# Fitting a nanobody to an acidic helical surface

A carboxylate is comfortable in water, so a binder that covers one must offer a charge or hydrogen bond in return. Our site, on an HTH domain-containing protein from Flavonifractor, mixes such groups with nonpolar side chains and glycines along a helical surface. The problem is where to supply charge and where to supply shape.

The structures and binding effects described here are all predicted by computation, not measured in a laboratory.

Target sequence: MRDDKLLDYLKSSCHGRENRKSGRELARTLGINVKDLQKLVKRLRKKKNPIASDQYGYYYAATAAELCDSMDFLQGMADGLMEDIRSMRGCLDGYSERDGAANG

Starting nanobody: QVQLQESGGGLVQAGGSLRLSCAASGSISSFARVGWYRQAPGKLRELVAAINHDGFLYYADSVKGRFTISRDNAKNTVYLQMNSLKAEDTAVYYCNASSRERSRRNEYWGQGTQVTVSS

Predicted structure:
């Protein structure tokens, strides 16, 4: 399975934050494109593998602290998306034309 | 900037208890995670306990059942209740907090408080 190959590589060659590798390097090593790599990482995380990441790459977390740091990084990205959504909600008042919605 | 200040460390006999406090200069409810690390001489700093913004708790296996992390958002304070202390718990304990900002992750550390457990 392709995700098993990625998991084995991360465990053997990217164990710990100091051994992180970029998505482009990992994709090149495994002979896949970056979009496929991202899907594999997502599947591995759903299977409860401690695949950590930051702005520089991916690694297999060596400690709870490393995994928590990666969770904090992902939380920051999620919070940013929620801020964008809240800002977009603020724009809805500019589309104020009411159109028969009450008789549905 | 958020500042963190630990207190409550000291010398205690094995089997005893201490409660560490970490006072924050800003709102702790705005952090993604608050927690406690420890570092013994010649050893790497390790995460001991943490509480995420959604209430998820982490404890290192070496302290489960003996240590309890809690927070009081109204007082902007994080606590570590340490019971049944052992010699191997001797370390400098650090309070740590992570911000929730998307593009710049700010991490804040206290200066540390010494815990010494005598046999």
């Amino acid at each position: 399975m392709r995700d098993d190959k990625l998991l084995d590589y991360l465990k053997s060659s990217c164990h710990g934050r100091e051994n992180r590798k970029s998505g482009r390097e990992l994709a090149r090593t495994l002979g896949i494109n970056v979009k496929d790599l991202q899907k594999l990482v997502k599947r591995l995380r759903k299977k409860k593998n401690p695949i950590a990441s930051d702005q520089y790459g991916y690694y297999y977390a060596a400690t709870a602290a490393e995994l928590c740091d990666s969770m904090d990084f992902l939380q920051g990205m999620a919070d940013g998306l929620m801020e964008d959504i809240r800002s977009m909600r603020g724009c809805l008042d500019g589309y104020s034309e009411r159109d028969g919605a009450a008789n549905g | 900037q958020v500042q963190l200040q630990e207190s409550g460390g000291g010398l205690v006999q094995a089997g005893g208890s201490l409660r560490l406090s970490c006072a924050a200069s800003g709102s702790i409810s705005s952090f993604a995670r608050v927690g406690w690390y420890r570092q013994a001489p010649g050893k790497l700093r390790e995460l001991v306990a943490a509480i995420n913004h959604d209430g998820f708790l982490y404890y290192a296996d070496s302290v489960k059942g003996r240590f309890t992390i809690s927070r009081d958002n109204a007082k902007n304070t994080v606590y570590l209740q340490m019971n049944s202390l052992k010699a191997e718990d001797t370390a400098v304990y650090y309070c740590n907090a992570s911000s929730r900002e998307r593009s710049r992750r700010n991490e804040y550390w206290g200066q540390g408080t010494q815990v010494t457990v005598s046999s």

Numbering is sequential along each chain rather than by an antibody scheme. Each mutant is compared with the parent sequence, the best design up to that point.

## S98Q + R102S

The sequence containing S98Q + R102S is predicted to bind far more loosely. In the parent's CDR3, Ser98 hydrogen-bonds to target Asp72, while Arg102 hydrogen-bonds to the target's Gly80 backbone and pairs with Asp84. Glutamine may be too long for the first job, and serine too short for the second. The mutant has no reliable placement.

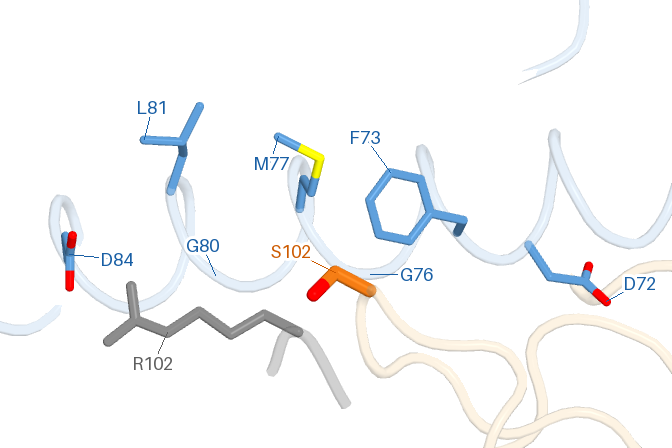
R102S overlaid on the parent's pose near target Gly80 and Asp84, with the old side chain gray, the new one orange and target residues blue. Each close-up shows one of several predicted models, with close polar atoms joined by dashes; the text follows the consensus of the predictions, so the two can differ.

## R100S + R102Y

Were the binder to take on R100S + R102Y, the expected result would be a large loss of binding. These arginines form salt bridges with target Asp79 and Asp84. Neutral replacements cannot, which may explain why no dependable pose emerges.

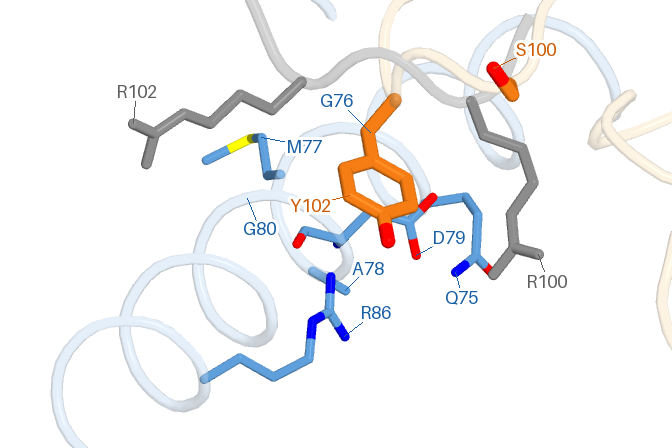
R100S + R102Y overlaid on the parent's pose near target Asp79 and Gly80.

## R33L + E107I

In our computational screen, R33L + E107I is predicted to weaken binding greatly. Removing binder Glu107 should relieve repulsion from target Asp69, but CDR1's Arg33 bridges target Asp69 and Asp72 and lies against Cys68. Losing those salt bridges plausibly outweighs any relief, though the mutant's pose is uncertain.

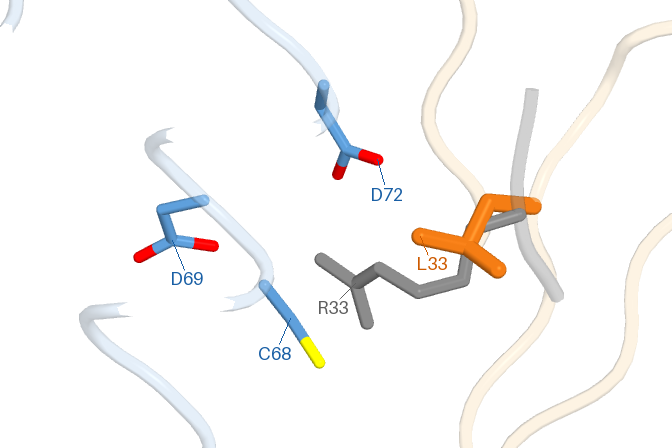
R33L overlaid on the parent's pose beside target Cys68, Asp69 and Asp72.

## Y58L + R102G

The sequence containing Y58L + R102G is modelled as binding much more loosely, without a settled pose. It gives up CDR2's aromatic ring against target Ala64 as well as Arg102's polar contacts. Either loss could be responsible.

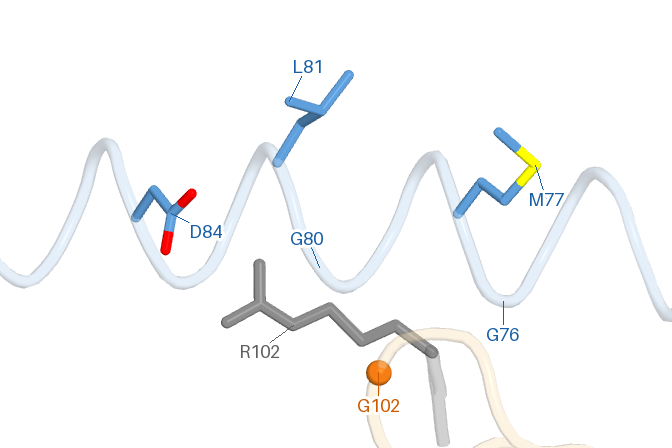
R102G overlaid on the parent's pose near target Gly80 and Asp84.

## R102G + R105T

With R102G + R105T, the predicted result is a loss of binding. Besides removing Arg102, this shortens binder Arg105, which rests on target Asp72 and Phe73. Threonine probably covers less surface, but the placement is too uncertain to tell.

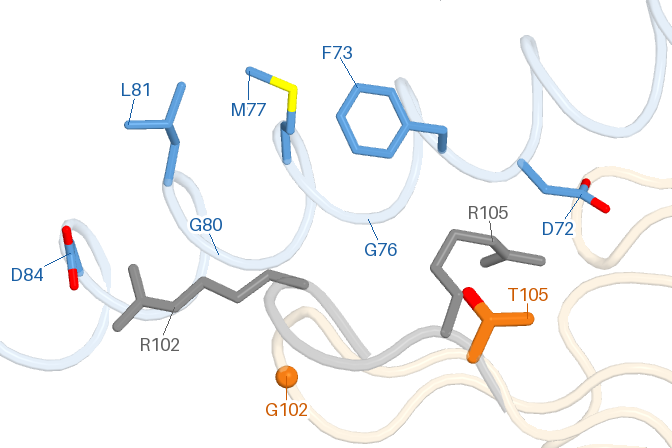
R102G + R105T near target Asp72, Phe73, Gly80 and Asp84.

## H53L + R102P

H53L + R102P is predicted to weaken binding. CDR2's His53 lies against target Gln75, and leucine removes its polarity. Proline lacks Arg102's charge and restricts the loop backbone. Again, no trustworthy pose separates the effects.

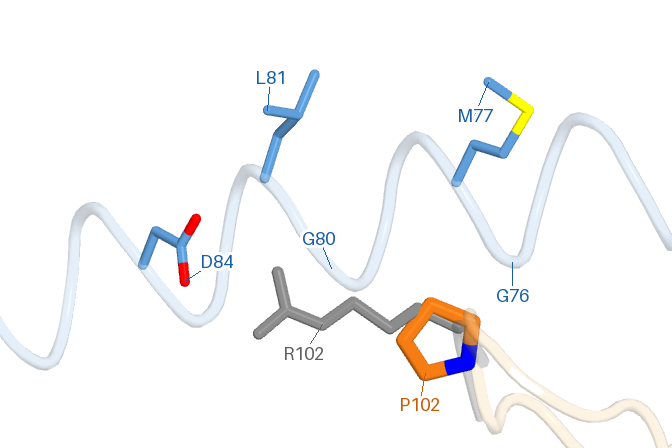
R102P near target Gly80 and Asp84.

## A32L + N52F

The sequence containing A32L + N52F is predicted to bind far more tightly. Binder Ala32 only grazes target Asp72 and Gln75, whereas leucine packs against both. Binder Asn52 just brushes target Met71, whereas phenylalanine covers Met71 and Cys68, sulfur-containing residues well suited to an aromatic ring. Together, the larger side chains appear to fill vacant space.

CDR3 also rearranges. Arg100 trades target Asp79 for Glu83 and settles on Gly76, hydrogen-bonding to its backbone, while Arg102 loses its Gly80 packing and Asp84 salt bridge. This mutant becomes the parent sequence.

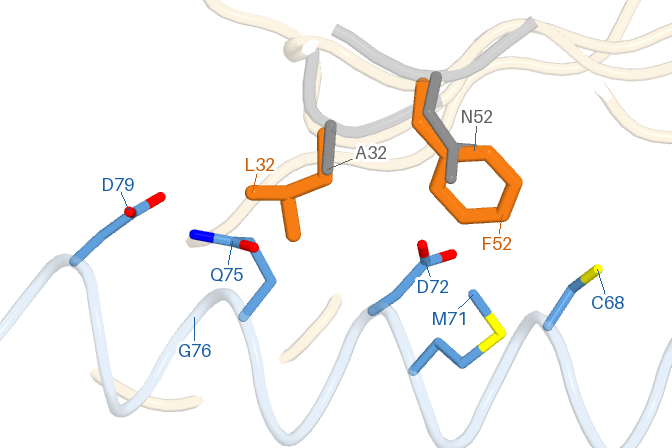
A32L + N52F beside target Cys68, Met71, Asp72 and Gln75.

## L32D + Y58K

Were the binder to take on L32D + Y58K, we would expect a large loss of binding. Aspartate would put negative charge beside target Asp72, and lysine replaces the ring on target Ala64 with a flexible, charged chain. Both seem poor matches, and no convincing pose is found.

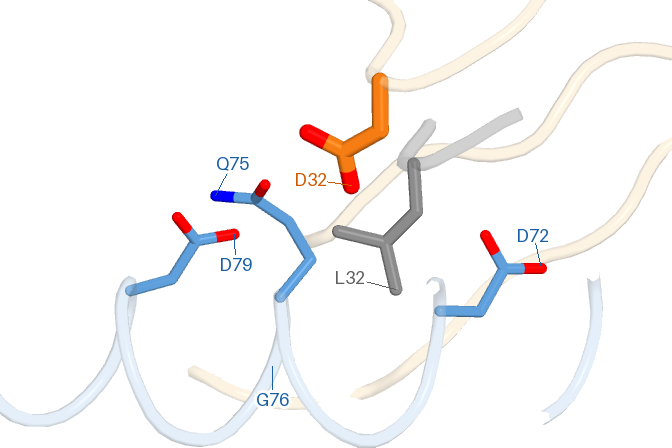
L32D near target Asp72 and Gln75.

## L32Y + R105T

The screen predicts that L32Y + R105T weakens binding. Tyr32 keeps leucine's contacts and also reaches target Gly76, while binder Arg100 loses its hydrogen bond there and regains Asp79. Arg105, which in this parent lies near target Arg17, packs on Asp69 and Asp72 and pairs with Asp69; Thr105 makes no lasting contact. Extra bulk at 32 does not appear to repay these losses.

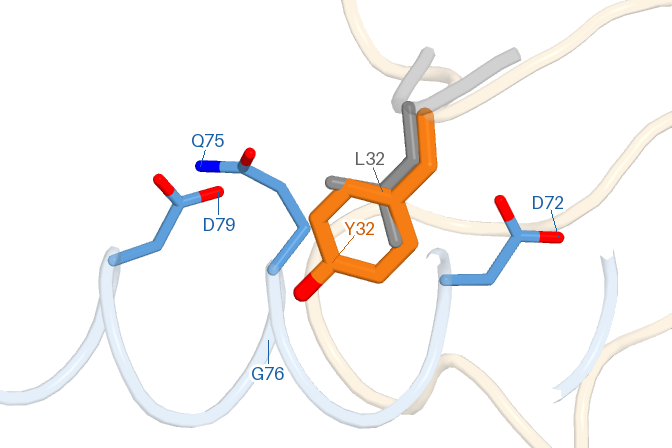
L32Y near target Asp72, Gln75 and Gly76.

## R100L + R105T

The sequence containing R100L + R105T is computed to bind more loosely. Leu100 touches target Gly76 and Asp79 but cannot supply the backbone hydrogen bond or the Glu83 salt bridge. Thr105 retains only target Asp72. Packing alone seems an inadequate substitute for these combined polar contacts.

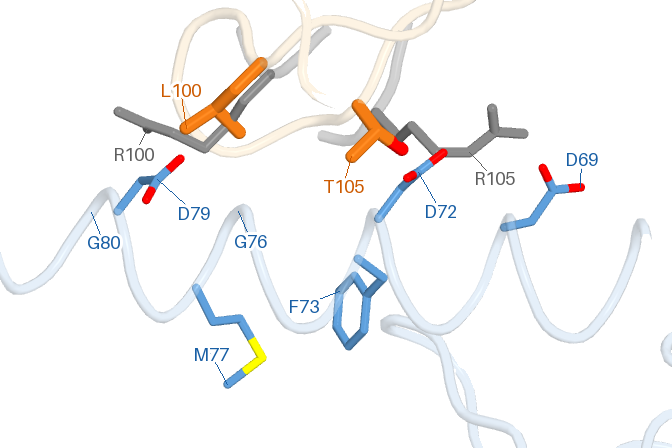
R100L + R105T near target Asp69, Asp72, Gly76 and Asp79.

## Y58M + R104S

Adopting Y58M + R104S would bring a predicted loss of binding. Met58 scarcely reaches target Ala64, suggesting that a broad ring covers it better. Binder residue 104 has no steady contact before or after, yet Arg100 leaves target Gly76 and Glu83 for Asp79, so indirect effects may contribute.

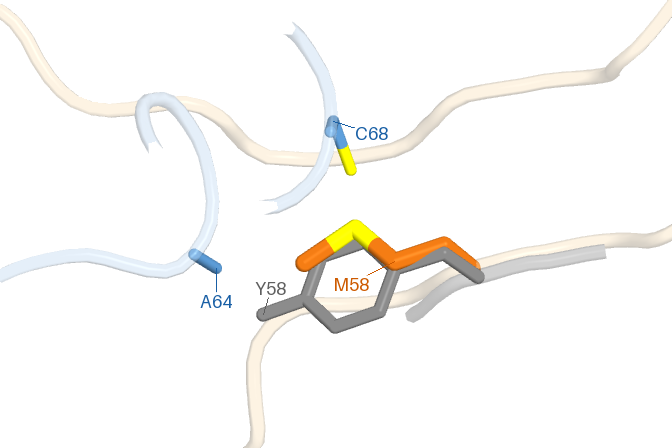
Y58M near target Ala64 and Cys68.

## F52I + F56Y

In the screen, F52I + F56Y is predicted to weaken binding. Ile52 keeps target Met71 but loses Cys68. Binder Phe56 also packs on Met71, a contact that tyrosine does not maintain. Even conservative changes can apparently uncover this nonpolar patch.

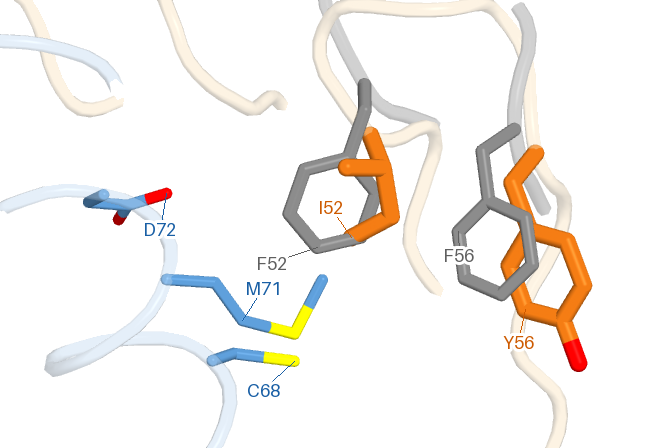
F52I + F56Y near target Cys68 and Met71.

## R33Y + S98Y

The sequence containing R33Y + S98Y is predicted to bind far more loosely and lacks a credible pose. Both original residues make polar contacts with target Asp72. The rings remove a positive charge and may crowd that carboxylate.

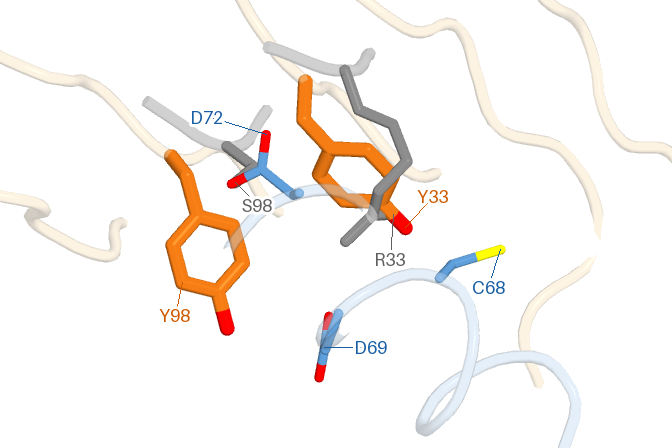
R33Y + S98Y near target Cys68, Asp69 and Asp72.

## F52P + S98G

Were the binder to take on F52P + S98G, the modelled result would be a severe loss of binding, with placement unresolved. Proline lacks the ring's reach to target Cys68 and Met71, and glycine has no hydroxyl for Asp72. Both could also disturb the backbone.

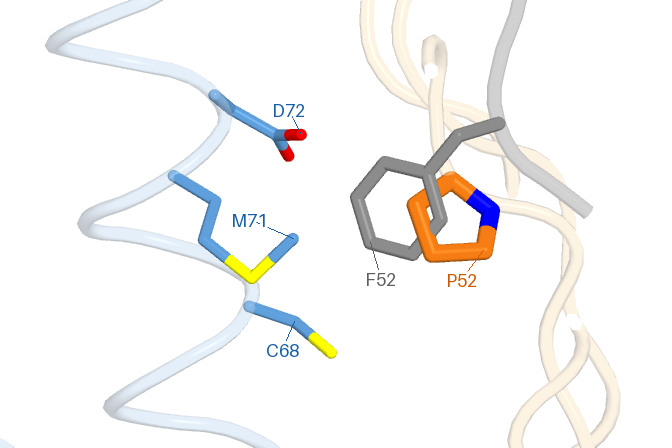
F52P near target Cys68 and Met71.

## H53T + S98Y

H53T + S98Y is predicted to weaken binding. Neither His53 in this parent nor Thr53 holds a steady contact. Tyr98 packs on target Asp72 without serine's hydrogen bond, and binder Arg100 shifts from target Gly76 and Glu83 to Asp79. A small hydroxyl seems the better fit at 98.

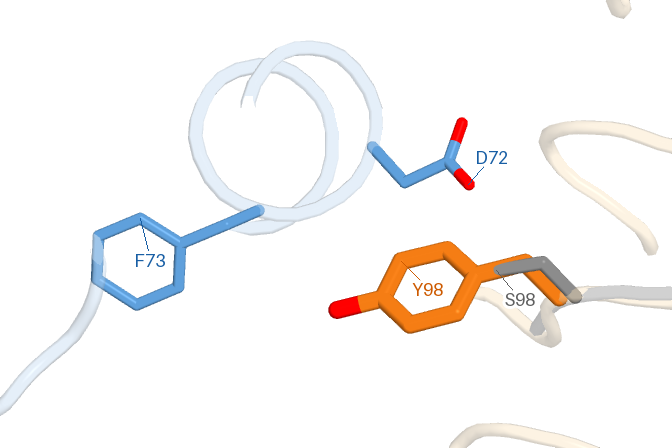
S98Y near target Asp72 and Phe73.

## R33L + R100K

The sequence containing R33L + R100K is predicted to bind much more loosely, with no reliable pose. Leucine again forfeits the salt bridges to target Asp69 and Asp72. Lysine keeps the charge at 100 but may not span target Gly76 and Glu83 as arginine does. The shared R33L makes position 33 the likelier culprit, without proving it.

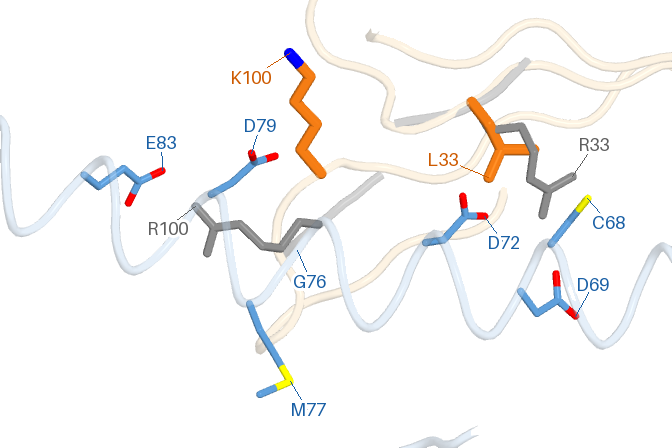
R33L + R100K overlaid on the parent's pose near target Asp69, Asp72, Gly76 and Glu83.

## H53R + R105L

Were the binder to take on H53R + R105L, the predicted result would be a large improvement in binding. Arg53 turns an idle position into a salt bridge with target Asp79. Leu105 gives up the Asp69 salt bridge but packs on target Asp72 and Phe73, and removes a positive charge near target Arg17. Charge seems better placed, although neither change is tested alone. This mutant becomes the parent sequence.

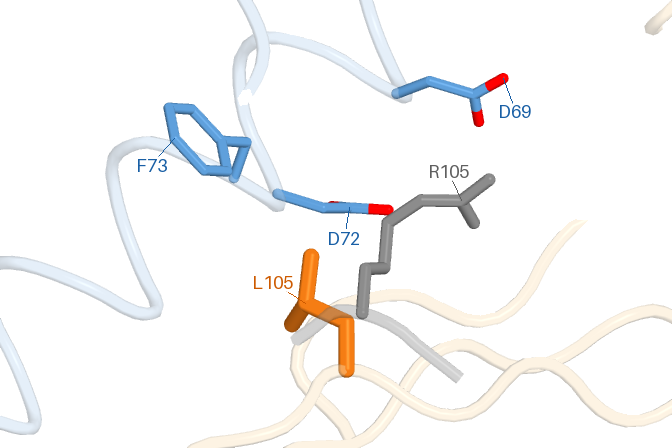
R105L beside target Asp69, Asp72 and Phe73.

## R100L + S103L

Our screen predicts that R100L + S103L weakens binding. Leu100 packs on target Phe73 and Gly76 but loses the Gly76 hydrogen bond, Asp79 packing and Glu83 salt bridge. Leu103, replacing a serine with no lasting contact, only skims target Gln55, Phe73 and Met77. Binder Leu105 moves from Phe73 to Asp69, and Phe56 gains contact with target Met71. These nonpolar contacts apparently cannot replace arginine's polar ones.

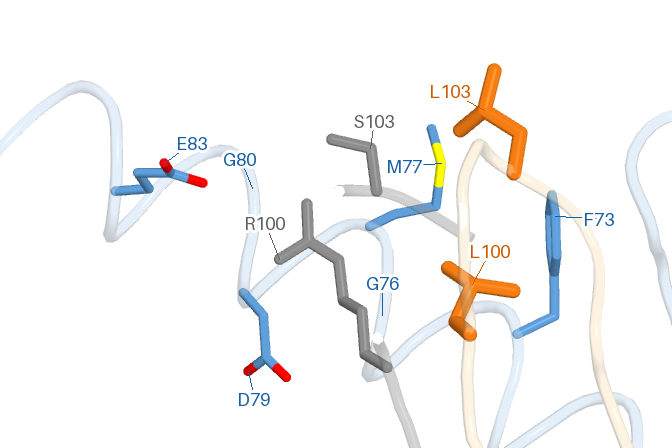
R100L + S103L near target Phe73, Gly76, Met77 and Glu83.

## What this target wants

The best design carries A32L + N52F + H53R + R105L. It has a confidently modelled interface and is predicted to bind far better than the start.

Final sequence: QVQLQESGGGLVQAGGSLRLSCAASGSISSFLRVGWYRQAPGKLRELVAAIFRDGFLYYADSVKGRFTISRDNAKNTVYLQMNSLKAEDTAVYYCNASSRERSRLNEYWGQGTQVTVSS

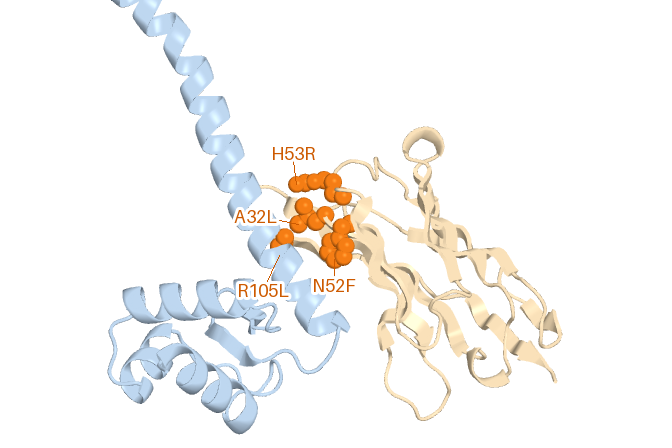
The final complex, with the target pale blue, the binder pale orange and the changed side chains as orange spheres.

The predictions favor arginines aimed at particular target carboxylates: Arg33 at Asp69 and Asp72, Arg53 at Asp79, and Arg100 at Glu83 and the Gly76 backbone. Binder Ser98 adds a compact hydrogen bond to target Asp72.

Around these, they favor fitted nonpolar surfaces: binder Leu32 on target Asp72 and Gln75, Phe52 on Cys68 and Met71, Leu105 on Asp72 and Phe73, and Tyr58 on Ala64. The nanobody's framework also contributes, with Tyr37 on target Ala65 and Leu47 on Ala64, Ala65 and Cys68.

They argue against neutral residues at binder positions 33 and 100, negative charge at 32, replacing Ser98, and giving up the rings at 52 and 58. Every mutant replacing Arg102 is also predicted to be weaker, though that residue has no steady contact in the final interface. Because all changes come in pairs, these preferences at individual positions remain inferences.